Scientist: The target is a Bacillaceae protein annotated as containing a peptidase S9 prolyl oligopeptidase catalytic domain, and this sequence may be just one domain. The site is mostly strands, with a loop and some helix.

Target: MGLMSDPYPSSITHDRYDVYINQDFIGQKYLLTAQESVHDIDEFLKNEGIKEFESYLDGDHYYIKAGENERRAAEVLKVYLQNR

Starting nanobody: QVQLQESGGGLVQAGGSLRLSCAASGRANSIIIVGWFRQAPGKEREFVAAINLISGSTKYVDSVKGRFTISRDNSKNTVYLEMNSLKPEDTAVYYCGAGLFPGRDLPRPEGYDYWGQGTQVTVSS

A model of the two together, with the target as the first chain:
């Protein structure tokens, strides 16, 4: 008998989330492994110097508001989501 | 900032129909949720219907299901409340509210960040 893997990784059963800044669709976040999370977007934004933002997960939609940084947030997220 | 303006209220006989509009301006693209509420004299403001402008999901209070329909135009700057089979108990000032995130408790007015001035609906027998 081999080791049994966990048959239900805790929270990640979806492989795609639609990402929005306000009403604008920015792109899709794909989760290919159990180590990936839609909240990786938050860490990416922080690493880009965008530290004041709010986010909300609703089903397979991820909503972001970045106030005065929204144009820059959209620009960097669009590239990030295309390369992932 | 977001500004909301309701229109379409008026006097109508029982069994009649009206369509209310909620027009958003300013930073209208920041709105995710629009809700309709109503307040009759001497009563608390009550939830009527809400829509998520992105997903299209809707919610209604039980007393209006099958009679009222909330919808949005393609620009998402205007939300409608179609009211059919109107009853005298539907008489109220109708307000639209706008929320910046999808709320977990859409019937609560505290979940809405901006409000319109209201439009009177009067249903006579």
């Amino acid at each position: 008998m081999g080791l049994m893997s966990d048959p239900y990784p805790s929270s990640i059963t979806h492989d795609r989330y639609d990402v929005y800044i306000n009403q604008d669709f920015i792109g899709q976040k794909y989760l290919l492994t159990a180590q990936e999370s839609v909240h990786d977007i938050d860490e990416f934004l922080k690493n880009e110097g965008i530290k004041e933002f709010e986010s909300y997960l609703d089903g397979d939609h991820y909503y972001i508001k970045a106030g005065e940084n929204e144009r820059r947030a959209a620009e960097v997220l669009k590239v990030y989501l295309q390369n992932r | 900032q977001v500004q909301l303006q309701e229109s379409g209220g008026g006097l109508v006989q029982a069994g009649g129909s009206l369509r209310l509009s909620c027009a958003a301006s300013g930073r209208a693209n920041s709105i995710i949720i629009v809700g309709w509420f109503r307040q009759a004299p001497g009563k608390e403001r009550e939830f009527v219907a809400a829509i998520n402008l992105i997903s299209g999901s809707t919610k209604y209070v039980d007393s209006v299901k099958g009679r009222f329909t909330i919808s949005r135009d393609n620009s998402k700057n205007t939300v409608y409340l179609e009211m059919n089979s109107l009853k005298p108990e539907d008489t109220a000032v109708y307000y639209c509210g706008a929320g910046l995130f999808p709320g977990r408790d859409l019937p609560r007015p505290e979940g809405y960040d901006y409000w319109g001035q209201g439009t009177q609906v009067t249903v006579s027998s």

Colleague: None of these binders has been made or tested; structures and outcomes alike are computed. Numbering is sequential along each chain, not an antibody scheme. Swapped residues are the binder's, and the partners they touch are the target's.

Scientist: How does the design fare with serines in place of CDR3's Pro102 and Gly103? The proline packs against Tyr56, Asp58 and Tyr63, its backbone hydrogen-bonding to Tyr56, which the glycine grazes.

Colleague: It probably binds far worse than the start, and has no reliable pose. Either serine could disturb the loop's shape.

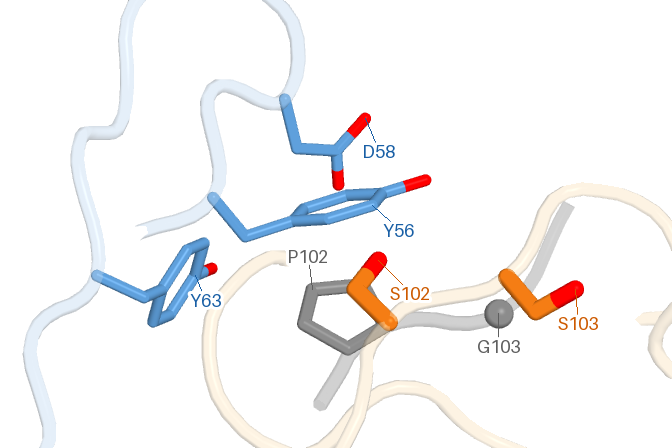
Serines at 102 and 103 overlaid on the earlier pose near Tyr56, Asp58 and Tyr63, with old side chains gray, new ones orange and target residues blue. Throughout, dashed lines are the polar contacts of just the one model drawn; the discussion ignores those that don't recur across predictions.

Scientist: CDR2's Ile54 rests on Tyr20, Gln23 and Tyr63. Does binding drop with proline in place of it?

Colleague: Yes, predicted binding drops, and the pose becomes uncertain. Proline may bend the backbone away from those tyrosines.

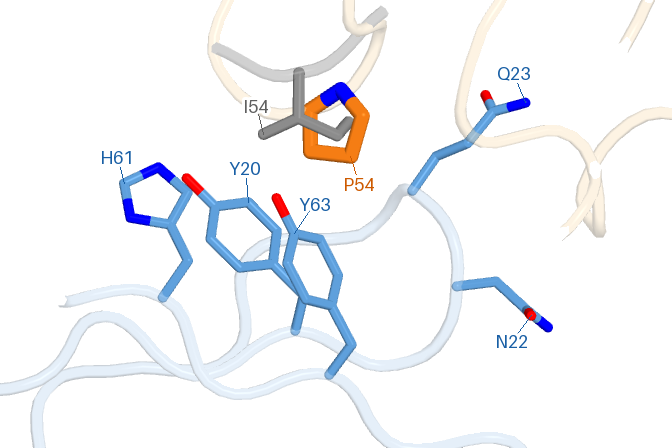
Proline at 54 near Tyr20, Gln23 and Tyr63.

Scientist: What happens with aspartate in place of CDR1's Ile32, which sits against Asn22 and Tyr63?

Colleague: Predicted binding decreases sharply, with no dependable pose. Burying a charge against an aromatic ring is probably costly.

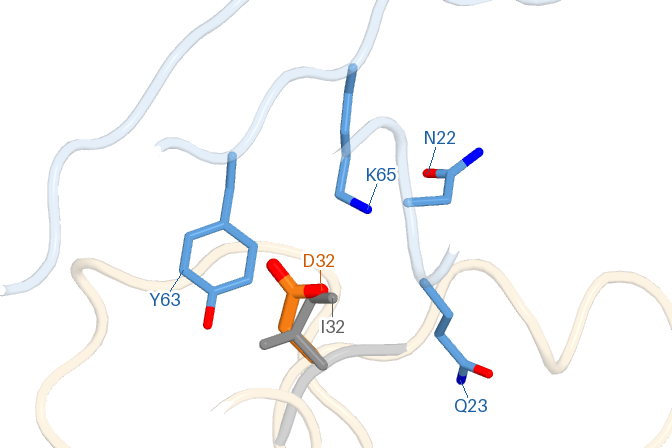
Aspartate at 32 overlaid near Asn22 and Tyr63.

Scientist: How do asparagine in place of Ser30, glycine in place of Leu100 and tyrosine in place of Phe101 compare? All three originals touch Lys65, the first two through backbone hydrogen bonds; Phe101 also meets Glu54, Tyr56 and Tyr63.

Colleague: The design is predicted to fall far short. Without a trustworthy pose, no single swap can be blamed.

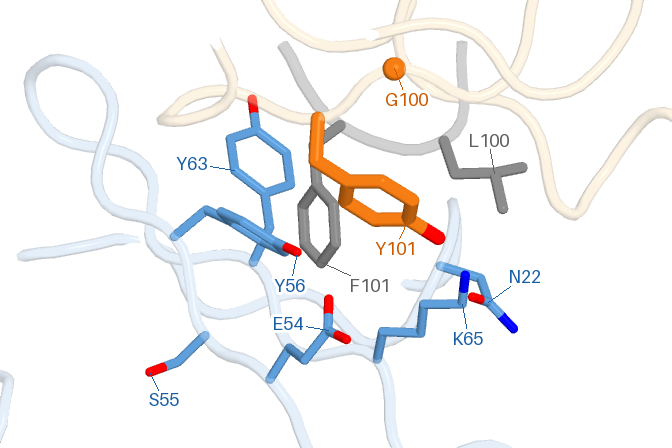
Glycine at 100 and tyrosine at 101 near Tyr56, Tyr63 and Lys65.

Scientist: Is the binder improved by just leucine in place of Phe101, with those same partners?

Colleague: Apparently not; predicted binding is about level, so phenylalanine stays. Leucine keeps Glu54, Tyr63 and Lys65 but loses Tyr56, suggesting the ring is dispensable.

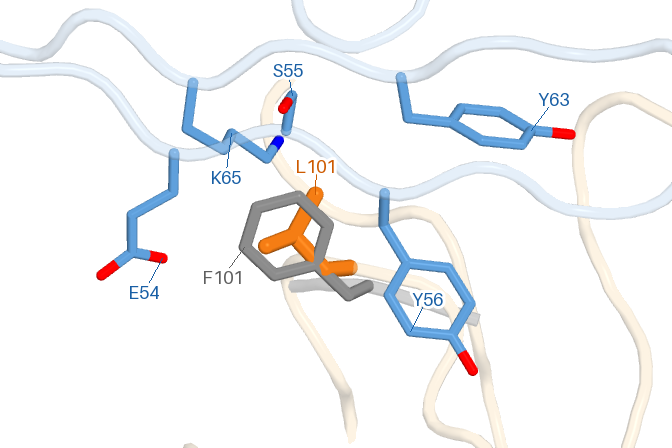
Leucine at 101 near Glu54, Tyr56, Tyr63 and Lys65.

Scientist: Evaluate glutamine in place of Ser30, valine in place of Asn52 and tryptophan in place of Pro102. Ser30 bonds to Lys65, Asn52 skims Asp58 and Tyr63, and Pro102 lies against those two and Tyr56.

Colleague: It probably underperforms badly, and no pose is convincing. Any of the three could be responsible.

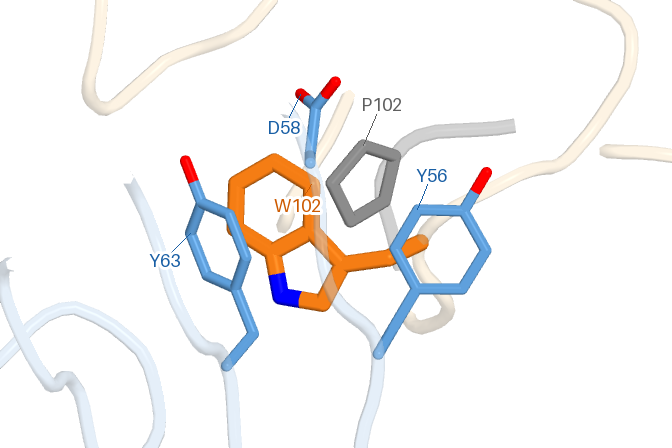
Tryptophan at 102 overlaid near Tyr56, Asp58 and Tyr63.

Scientist: Does binding fall with asparagines in place of Ser30 and Ile54, and histidine in place of Leu100? Ile54 covers Tyr20, Gln23 and Tyr63; the others hold Lys65.

Colleague: Yes, steeply in the prediction, leaving the pose unresolved. Making two nonpolar contacts more polar may contribute.

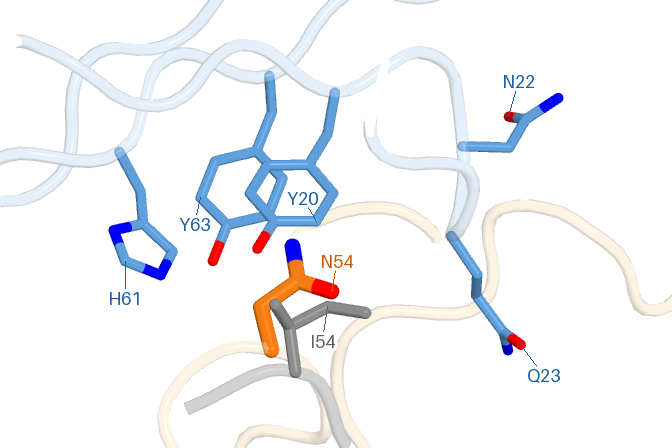
Asparagine at 54 overlaid near Tyr20, Gln23 and Tyr63.

Scientist: What happens with only tryptophan in place of Pro102, against Tyr56, Asp58 and Tyr63?

Colleague: Predicted binding plunges, again without a credible pose. This swap suffices alone, perhaps because the loop needs proline's compact, rigid ring.

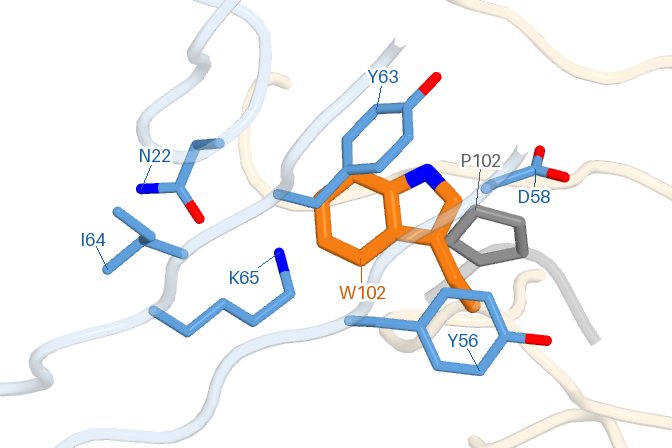
Tryptophan at 102 overlaid near Tyr56, Asp58, Tyr63 and Lys65.

Scientist: How does valine in place of Ile54 compare, on Tyr20, Gln23 and Tyr63?

Colleague: It is predicted to outperform the start and becomes the working design. The partners are unchanged, so contacts don't explain it; a shorter branched side chain may fit more comfortably.

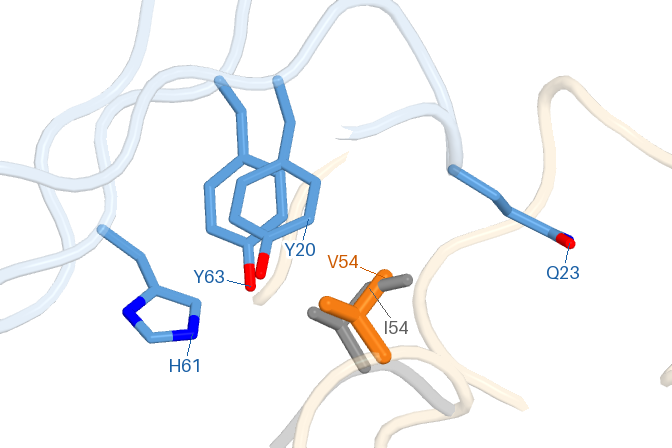
Valine at 54 near Tyr20, Gln23 and Tyr63.

Scientist: Do serine in place of Arg27, arginine in place of Ile32 and leucine in place of Phe101 help? Arg27 forms a salt bridge with Glu70, Ile32 meets Asn22 and Tyr63, and Phe101 spans Glu54, Ser55, Tyr56, Tyr63 and Lys65.

Colleague: It appears not; predicted binding worsens greatly, with no settled pose. Leucine alone is tolerated in the starting design, so suspicion falls on the lost bridge or the charge at 32.

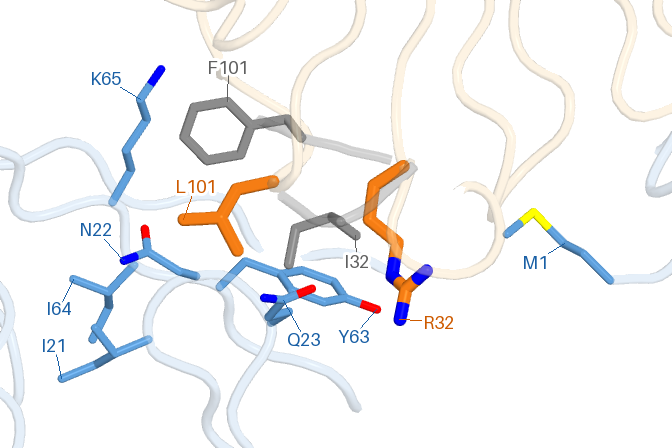
Arginine at 32 and leucine at 101 near Asn22, Tyr63 and Lys65.

Scientist: Evaluate serine in place of Asn52, which only brushes Asp58 and Tyr63.

Colleague: It probably trails the working design by far. Serine makes no lasting contact. The binder's Leu53 gains packing on Gln23, but its Asn29 and Val54 lose theirs, and Leu100 loses packing on Lys65. Asparagine may help position the loops.

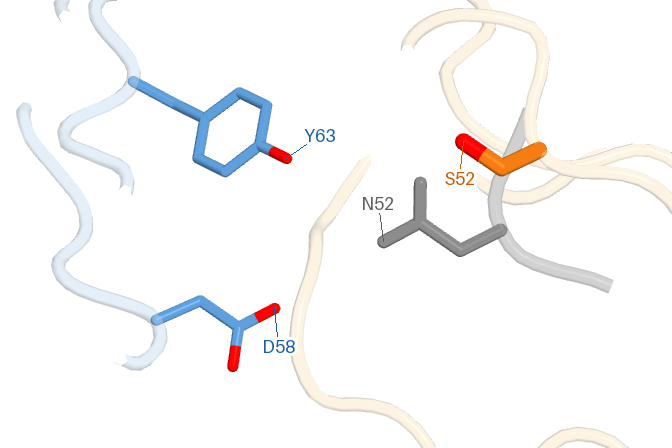
Serine at 52 near Asp58 and Tyr63.

Scientist: Does binding decline with isoleucine in place of Phe101 and aspartate in place of Arg104? Phe101 has its broad patch, and Arg104's backbone bonds to Tyr56.

Colleague: No, predicted binding rises instead, and both enter the working design. Yet isoleucine packs only on Tyr56, and aspartate sits near the like-charged Asp58. The contacts don't explain the gain.

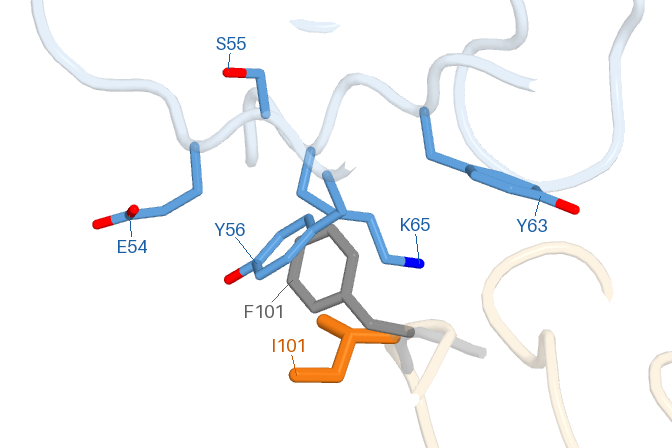
Isoleucine at 101 near Glu54, Tyr56, Tyr63 and Lys65.

Scientist: What happens with leucine in place of Ile101, which touches Tyr56, and valine in place of Gly111, which has no steady partner?

Colleague: Predicted binding decreases. Leucine shifts to Lys65, while valine stays off the target. Losing glycine's flexibility might strain CDR3, though neither swap is isolated.

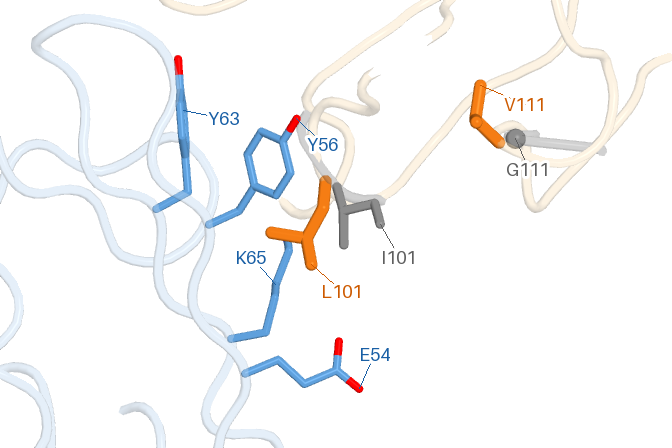
Leucine at 101 and valine at 111, with Tyr56 and Lys65.

Scientist: How do leucines in place of Gly99 and Ile101, with arginine in place of Gly103, compare? Ile101 touches Tyr56; neither glycine has a steady partner.

Colleague: They are predicted to outperform the working design, and all three carry forward. Leu101 packs against Glu54, Tyr63 and Lys65, Arg103 grazes Tyr56, and Leu99 has no stable contact. The binder's Asp104 gains backbone and side-chain hydrogen bonds to Tyr56, while its Ser30 and Leu100 lose theirs to Lys65. The loop may settle differently, but the credit can't be divided.

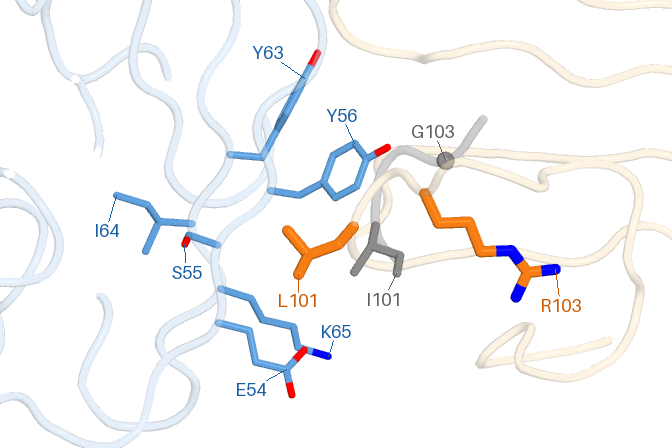
Leucine at 101 and arginine at 103 near Glu54, Tyr56, Tyr63 and Lys65.

Scientist: Is it improved by tyrosine in place of Ile32, now against Asn22, Gln23 and Tyr63?

Colleague: It appears not; predicted binding is far weaker. Tyrosine hydrogen-bonds to the backbones of Asn22 and Ile64 but stops packing on Gln23. The ring may be too bulky here.

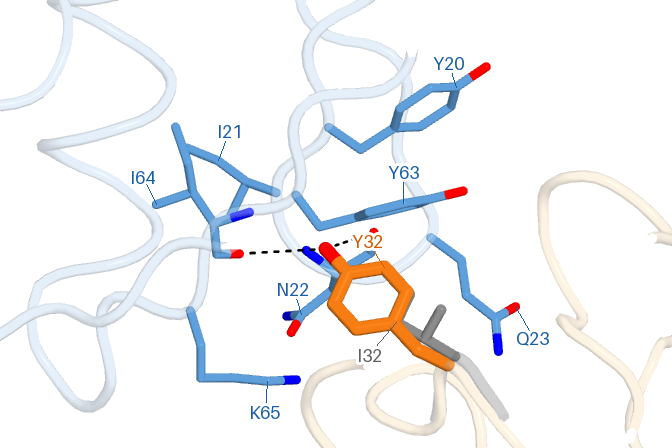
Tyrosine at 32 near Asn22, Gln23, Tyr63 and Ile64.

Scientist: Evaluate threonine in place of the binder's Ser55, which skims His61 and Tyr63, and valine in place of Gly111, which lacks a partner.

Colleague: It probably underperforms heavily. Threonine packs on His61, valine stays clear, and the backbone bonds to Lys65 return. But the binder's Asn52 loses a hydrogen bond to Tyr63, and Asp104 its backbone bond to Tyr56, which may matter more.

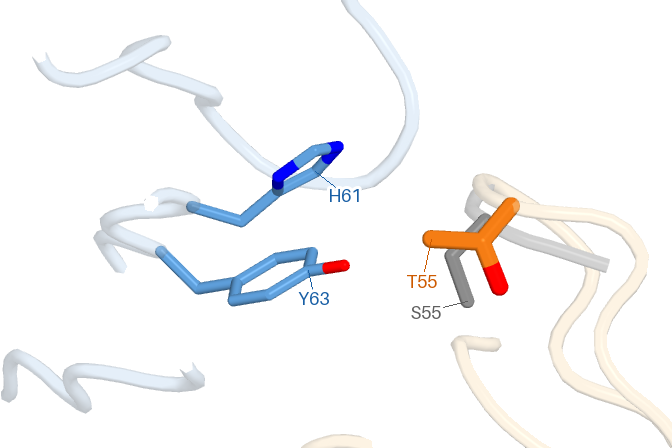
Threonine at 55 near His61 and Tyr63.

Scientist: Does binding drop with leucine in place of Ala28, proline in place of Ser55 and phenylalanine in place of Leu101? Ala28's backbone bonds to Gln23, Ser55 brushes His61 and Tyr63, and Leu101 meets Glu54, Tyr63 and Lys65.

Colleague: Yes, predicted binding drops a long way. Phenylalanine spreads wider, but Leu28 only grazes Gln23, and Pro55 only Tyr63. Bonds gained to the target's Asp24 and Lys65 apparently can't offset those lost to Gln23, Tyr56 and Tyr63.

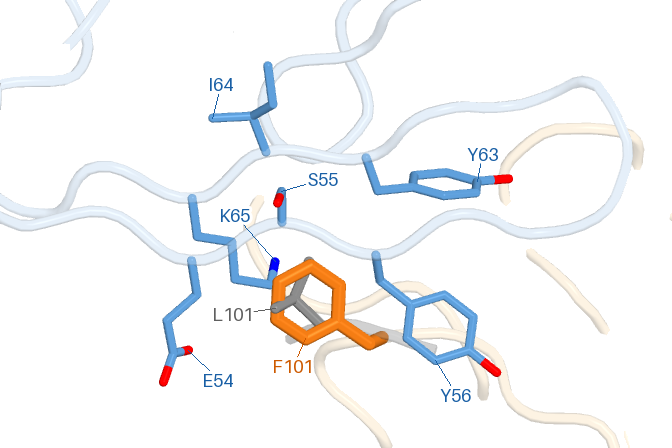
Phenylalanine at 101 near Glu54, Tyr56, Tyr63 and Lys65.

Scientist: What happens with only phenylalanine in place of Leu101, on Glu54, Tyr63 and Lys65?

Colleague: Predicted binding stays about put, and leucine remains. The ring adds the target's Ser55, Tyr56 and Ile64 without evident benefit. The preceding loss therefore probably involves the swaps at 28 or 55.

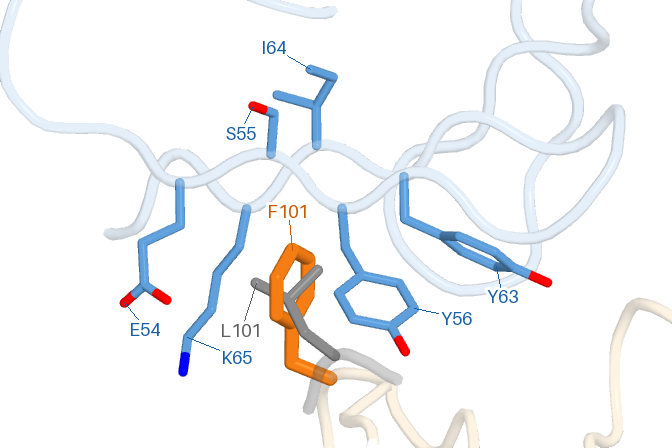
Phenylalanine at 101 near the target's Ser55, Tyr56, Tyr63 and Ile64.

Scientist: How do leucine in place of Ile31, threonine in place of Ser55 and valine in place of Leu100 compare? Ile31's backbone bonds to Gln23, Ser55 skims His61 and Tyr63, and Leu100 leans on Lys65.

Colleague: The design is predicted to fall far short. Those contacts persist, but Asn52's bond to Tyr63 disappears. That happens in every design replacing the binder's Ser55, hinting at a link, though that swap never comes alone.

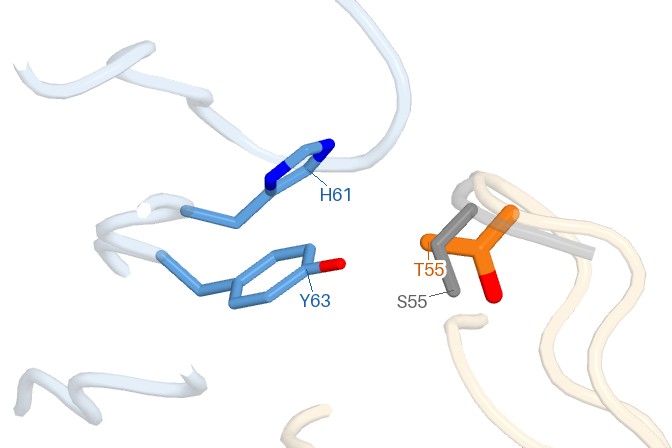
Threonine at 55 beside His61 and Tyr63.

Scientist: Which design is best overall?

Colleague: The one with Val54, Leu99, Leu101, Arg103 and Asp104. It is predicted to bind far better than the start, with a confidently modelled interface.

Final sequence: QVQLQESGGGLVQAGGSLRLSCAASGRANSIIIVGWFRQAPGKEREFVAAINLVSGSTKYVDSVKGRFTISRDNSKNTVYLEMNSLKPEDTAVYYCGALLLPRDDLPRPEGYDYWGQGTQVTVSS

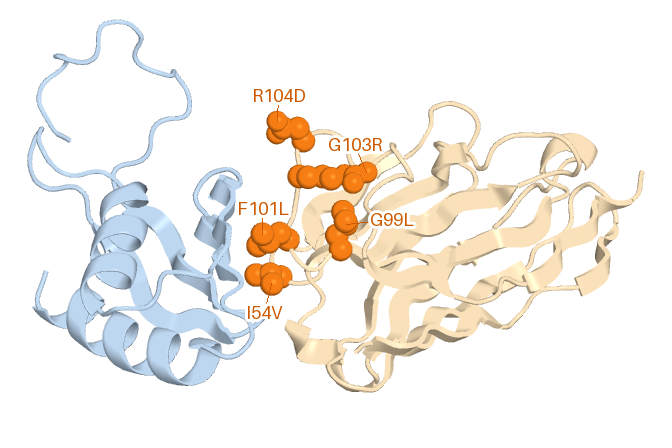
The final complex, target pale blue and binder pale orange, with changed side chains as orange spheres.

Scientist: What does this target want from a binder?

Colleague: The predictions favor compact nonpolar side chains around the target's Tyr63: isoleucine at binder position 32, valine at 54, proline at 102, and leucine or phenylalanine at 101, with Leu100 against Lys65. Around them, the binder's Arg27 pairs with Glu70, the CDR1 backbone hydrogen-bonds to Gln23, Asn52 to Tyr63, and Asp104 to Tyr56.

They disfavor charge or bulk at 32, serine at 52, proline at 54 and tryptophan at 102, and less certainly, replacing the binder's Ser55 or Gly111. Extra contacts alone don't promise stronger predicted binding.